Side-chain replacements in a nanobody directed at a DUF6894 protein

The starting design was a 125-residue nanobody that sat on its target, a DUF6894 domain-containing protein from Nitrobacteraceae, through CDR1 and CDR3. All structures and binding outcomes described here were computed, and none was measured.

Target sequence: MPRYFFHVHNVEPSIDTQGEELPDDEAAWREATSYAGALFKDIDGRFRPGQEWSLEVMNETRKPIFFIHVGSRRKK

Starting nanobody: QLQLQESGPGLVKPSETLSLTCTVSGGSSLIKLFNWGWIRQPPGKGLEWIGHIDPARKTNYNPSLENRVTISVDTSKNQFSLKLSSVTAADTAVYYCARFPQFAESYGVDSVAYRGQGTLVTVSS

Backbone model:
């Protein structure tokens, strides 16, 4: 199965050096959304207006294939 | 739904090594991409952070315990473990495995995202 890498970017990046074997790009996208949801839930309100983070998915040749960005802002 | 289950001996003799395993099930299948660790609660006292391990396998340990603590991950079994060496009666506590958030500004008992049910470990002769 192809191997995919899931990198988290905020103030300090979290680099996935091991990767995960998944059947195809569609499976990698489903895992990306599930993982992003879990990360956001773990913050439990500590994510403040103006903060942002992103999740980058790379394939086994280290080419970026998906990107999820979560941003926030305060509106006056 | 995420489940964390502690397992290991409930009784450990003084000077021996306390060894616990946490089995992770449910939740995201990307288990190795989270921060996993341990907290404990001695009888009649508050929660104490033991430490955790991040996806790059970097460990962060409570300085008061760091010379006796080892936390490791076995991703093939969806497990992570605690070893605490040279135990004394002061190490008697309820031990919880836990998931820690990656975005927290600080780590400790206040930043735990999820924890297991806990398992009592008694250090006694």
């Amino acid at each position: 199965m192809p191997r995919y890498f899931f990198h988290v970017h905020n103030v300090e990046p979290s680099i996935d050096t091991q990767g995960e074997e998944l059947p195809d790009d569609e499976a990698a996208w489903r895992e990306a959304t599930s993982y992003a949801g879990a990360l956001f839930k773990d913050i439990d309100g500590r994510f403040r207006p103006g903060q942002e983070w992103s999740l980058e998915v790379m394939n086994e040749t280290r080419k970026p294939i998906f990107f999820i960005h979560v941003g926030s802002r305060r509106k006056k | 739904q995420l489940q964390l289950q502690e397992s290991g001996p409930g009784l450990v003799k003084p000077s021996e090594t306390l060894s616990l395993t946490c089995t992770v099930s449910g939740g995201s299948s990307l288990i190795k991409l989270f921060n996993w660790g341990w907290i404990r609660q001695p009888p009649g006292k508050g929660l104490e952070w033991i430490g955790h391990i991040d996806p790059a396998r970097k460990t962060n340990y409570n300085p008061s315990l760091e010379n006796r603590v080892t936390i490791s991950v076995d991703t093939s079994k969806n497990q992570f473990s605690l070893k605490l060496s040279s135990v004394t009666a002061a190490d008697t506590a309820v031990y919880y495995c836990a998931r820690f958030p990656q975005f927290a500004e600080s780590y400790g008992v206040d930043s735990v995202a999820y924890r297991g049910q806990g398992t009592l470990v008694t250090v006694s002769s």

Numbering is sequential along each chain. In CDR1, S29 hydrogen-bonded to target E31 and K32 formed a salt bridge with target E20, while L30, L33 and F34 covered a patch around target F6, Y35 and A38. In CDR3, R99 paired with target D42, Q102 hydrogen-bonded to target Y35, and F103 lay against target V8, N10, I43 and W53. Each round began from the best design so far, called the parent sequence.

Round 1 combined S29->D, at the hydrogen bond to target E31, with F34->T, at the ring touching target Y35 and A38. In this binder, the pair was predicted to reduce binding sharply. No reliable pose emerged. Repulsion between carboxylates and loss of aromatic packing were both plausible causes.

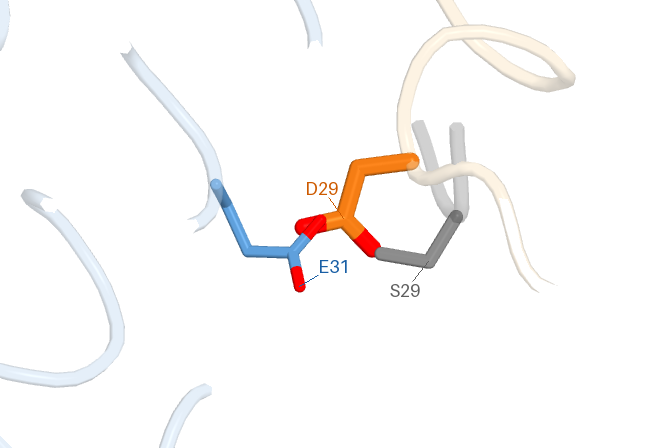
S29->D near target E31, overlaid on the parent's pose, with the old side chain gray, the new one orange and target residues blue. Each close-up shows one of several predicted models, with close polar atoms joined by dashes; the text counts only contacts that most of the models share.

Round 2 made A56->N in CDR2, where alanine had no stable target contact. According to the model, it likely enhanced binding. The asparagine hydrogen-bonded to the backbone of target P13 and touched target S14, suggesting that its amide reached polar groups a methyl could not. N56 entered the parent sequence.

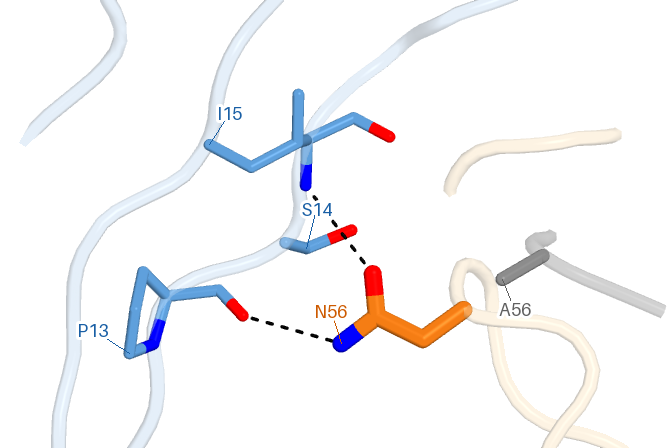
A56->N with target P13, S14 and I15.

Round 3 tested A113->H, where alanine rested against target D42. With it applied, binding was expected to fall. Histidine only grazed target D42 and D44 and may have been too bulky to sit closely, although binder F103 and Y114 gained contacts.

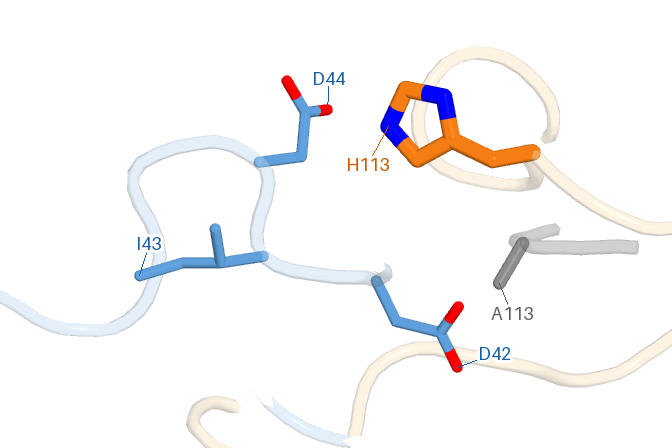
A113->H with target D42, I43 and D44.

Round 4 made R57->K, at an arginine that just brushed target Q18. The prediction flagged it as possibly neutral for affinity. Lysine made no lasting contact, consistent with a peripheral position, and was not kept.

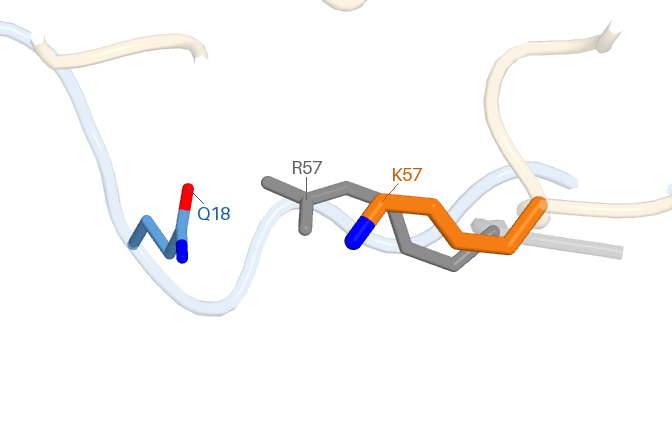
R57->K with target Q18.

Round 5 introduced K32->D, where lysine formed salt bridges with target D16 and E20 and hydrogen-bonded to the backbone of target G19. In this binder, the replacement greatly reduced predicted binding. The complex could not be modelled confidently, probably because a negative charge now faced two acidic residues.

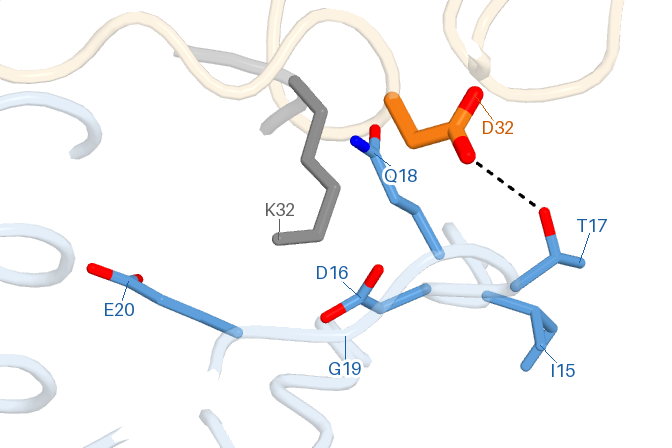
K32->D with target residues I15 through E20.

Round 6 paired S29->I with L30->K. The serine had bonded to target E31, and the leucine had touched target F6, E20, E31 and Y35. The model indicated that binding was likely much diminished. No dependable pose was found. Either removing the hydroxyl or placing a charge against aromatic rings could have been responsible.

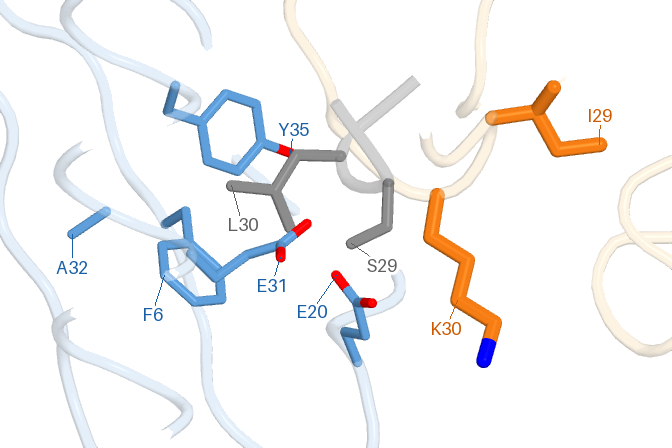
L30->K and S29->I with target F6, E20, E31 and Y35.

Round 7 changed the same serine, the partner of target E31, through S29->Y alone. With this applied, modelled binding was reduced. Tyrosine leaned on target E31 without the hydrogen bond, and binder N56 lost its bond to target P13. The large ring may have shifted how the loops sat.

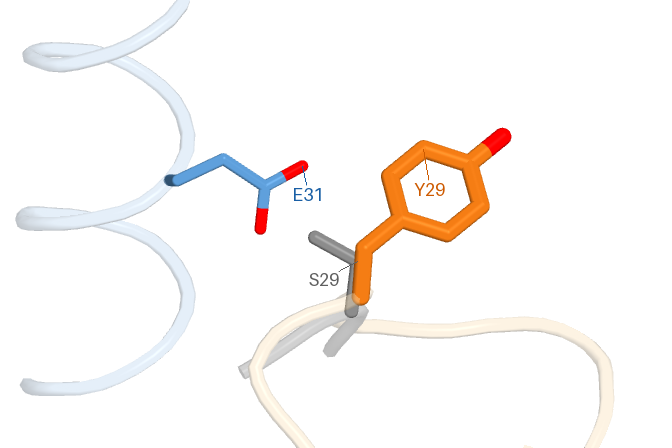
S29->Y with target E31.

Round 8 made F34->Y, at the ring contacting target Y35 and A38. It was flagged for a possible large loss of predicted affinity. The nanobody had no convincing placement, which suggested that this nonpolar contact could not accommodate an added hydroxyl.

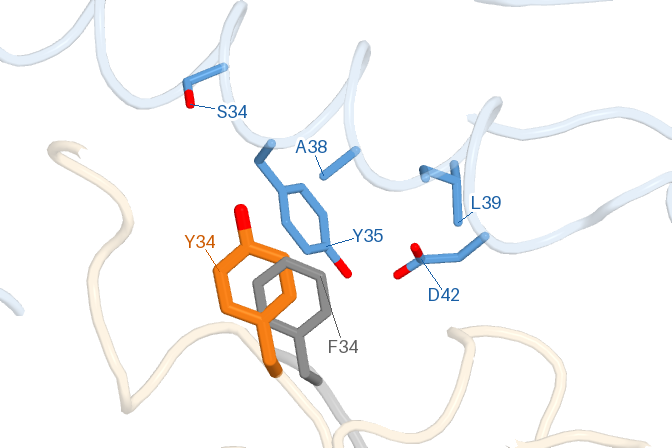
F34->Y with target S34, Y35, A38, L39 and D42.

Round 9 combined P55->N, at a proline skimming target S14, with F103->W, at a ring touching target N10, I43, R46, F47 and W53. In this binder, the pair left predicted binding about the same. N55 hydrogen-bonded to target S14, and W103 kept the old neighbours and added target L39, while binder P101 lost contact with target R46. The added contacts brought no evident net benefit, and neither replacement was kept.

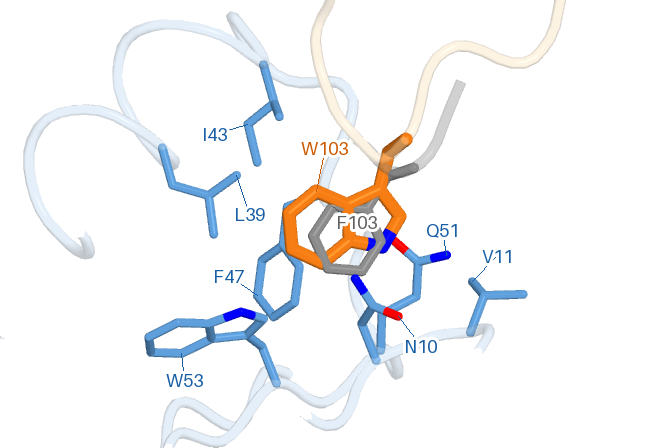
F103->W with target N10, L39, I43, F47 and W53.

Round 10 joined S29->T, at the bond to target E31, with S106->D, at a CDR3 position lacking stable contacts. By the model's account, binding likely fell steeply. No trustworthy pose remained, so contacts could not show whether the extra methyl or the new charge mattered.

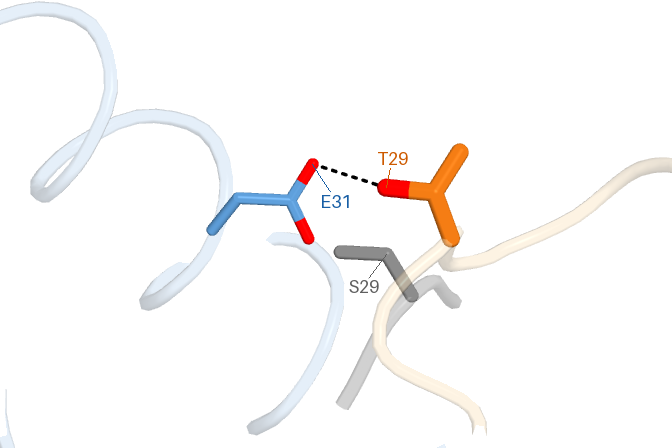
S29->T with target E31.

Round 11 made K32->R and R57->G. The lysine had bridged target D16 and E20, while R57 lightly touched target Q18. With both applied, binding was predicted to improve. R32 kept both salt bridges and lay against target Q18 and E20. Binder N56 exchanged its contacts with target P13 and S14 for hydrogen bonds to target T17, and binder L30 lost contact with target Y35. Arginine's broad charged group may have suited the acidic pair, or glycine may have let CDR2 settle differently. Both entered the parent sequence.

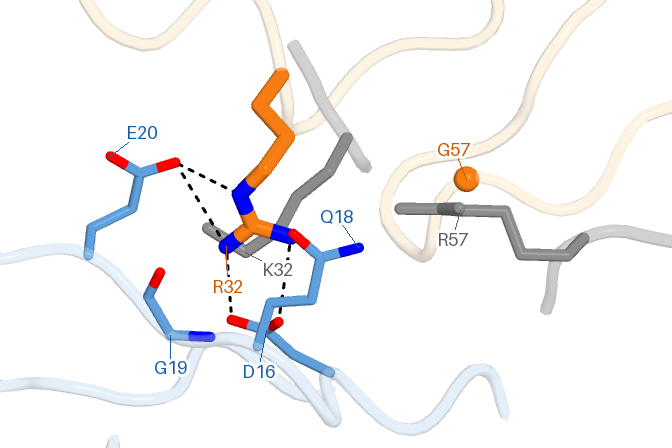
K32->R and R57->G with target D16, Q18, G19 and E20.

Round 12 tested R99->M, at the salt bridge to target D42. The computation flagged a possible major loss of affinity. It gave no reliable pose, probably because uncharged methionine could not pair with the aspartate.

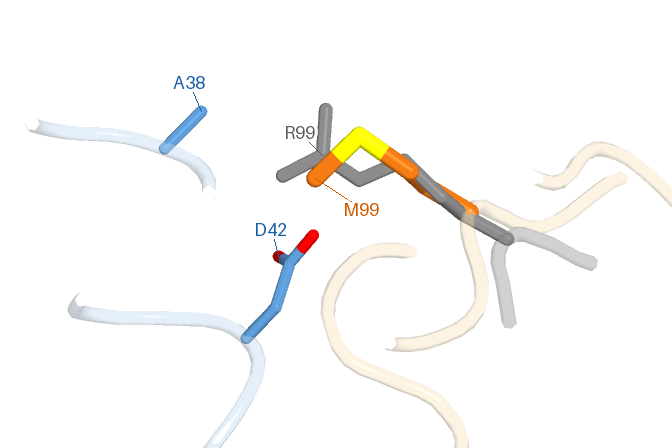
R99->M with target A38 and D42.

Round 13 combined L30->W and N56->T. The leucine had touched target F6, E20 and E31, and the asparagine had hydrogen-bonded to target I15, T17 and Q18. In this binder, the pair strongly reduced computed binding. W30 bonded to target E31 and lay along the helix at target S34, Y35 and A38, while binder S29 lost its bond to target E31 and T56 made no stable contact. Either the rearranged CDR1 contacts or the lost CDR2 bonds could have explained the result.

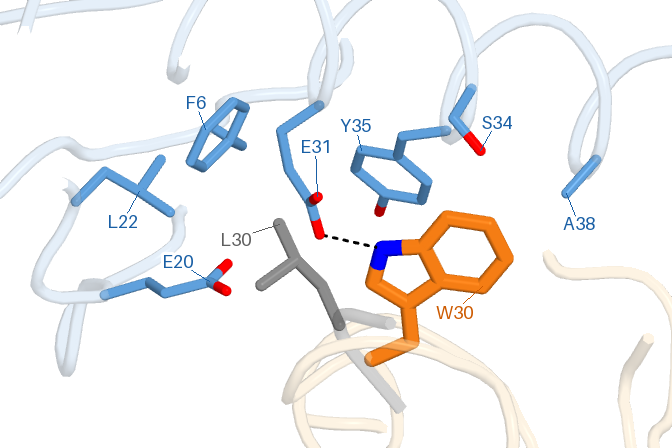
L30->W with target F6, E20, E31, S34, Y35 and A38.

Round 14 made R32->Q, at the salt bridges to target D16 and E20. The model suggested that binding was likely far weaker. As with aspartate here, no secure pose was obtained, implying that polarity without positive charge was insufficient.

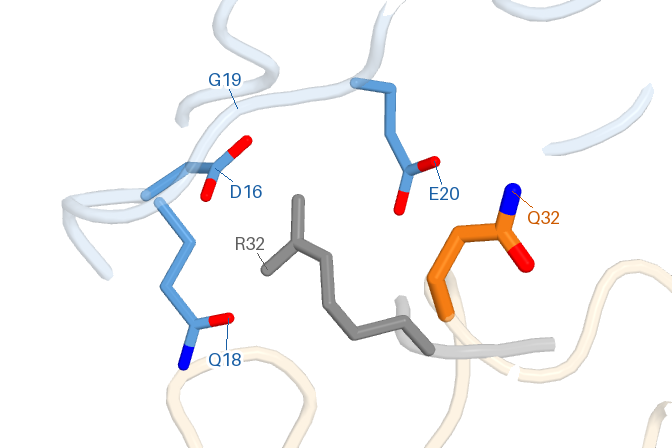
R32->Q overlaid on the parent's pose, with target D16, Q18, G19 and E20.

Round 15 tried A113->N, at the alanine resting on target D42. With it applied, binding was expected to weaken. Like histidine, asparagine scarcely reached target D42, supporting the inference that a small side chain fitted best.

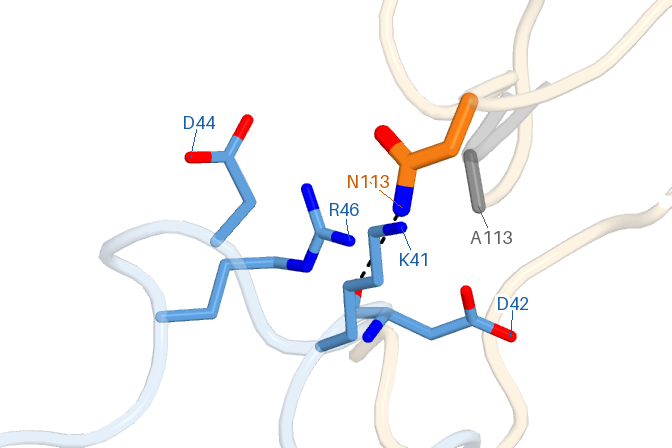
A113->N with target K41, D42, D44 and R46.

Round 16 made P101->S, at a CDR3 proline lying against target D42. It was flagged for a possible large gain in predicted affinity. Serine kept that contact, and the differences appeared in CDR1. Binder S28 and S29 gained hydrogen bonds to target S34, and the backbone of binder L30 bonded to target E31, while S29 released target E31 and L30 left target F6. Removing proline's constraint may have let the nanobody reseat, although the local contacts did not explain the gain. S101 was kept.

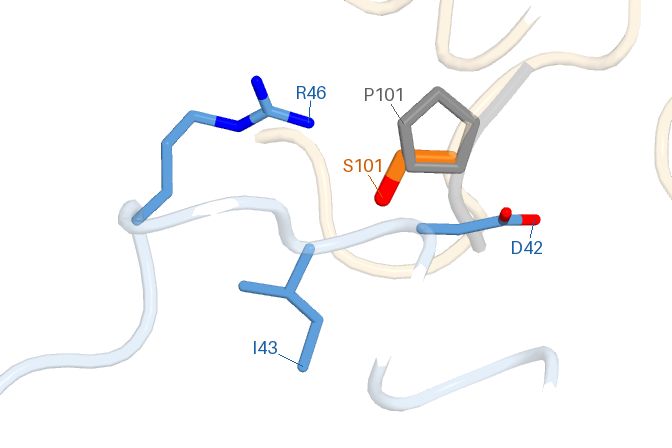
P101->S with target D42, I43 and R46.

The round 16 design was the best overall. It carried K32->R, A56->N, R57->G and P101->S, had a confidently modelled interface, and was predicted to bind far better than the start.

Final nanobody: QLQLQESGPGLVKPSETLSLTCTVSGGSSLIRLFNWGWIRQPPGKGLEWIGHIDPNGKTNYNPSLENRVTISVDTSKNQFSLKLSSVTAADTAVYYCARFSQFAESYGVDSVAYRGQGTLVTVSS

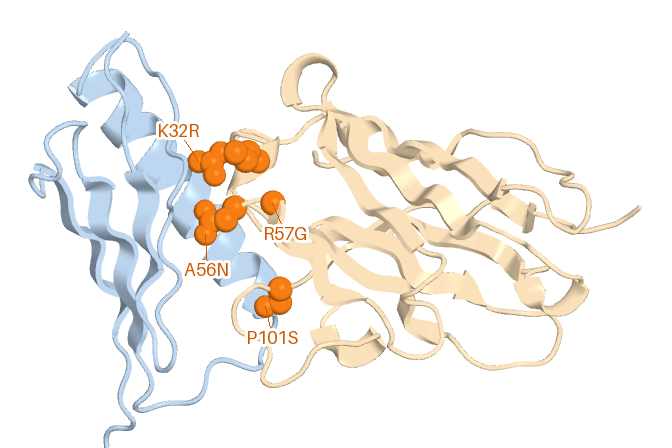
The final complex, with the target pale blue, the nanobody pale orange and side chains that differ from the start as orange spheres.

Against this target, the predictions favored positive charge at two binder positions: arginine or lysine at 32, facing target D16 and E20, and arginine at 99, facing target D42. They favored nonpolar L30, L33 and F34 along the helix bearing target E31, Y35 and A38, and an aromatic ring at 103 beside target I43 and W53, although L33 was never varied and positions 30 and 103 changed only in pairs. Elsewhere in the binder, they preferred a small hydrogen-bonding serine at 29, asparagine at 56 to reach the target backbone, serine over proline at 101, and alanine at 113. They argued against neutralizing either positive charge, reversing the one at 32, adding a hydroxyl to F34, or enlarging the side chains at 29 and 113.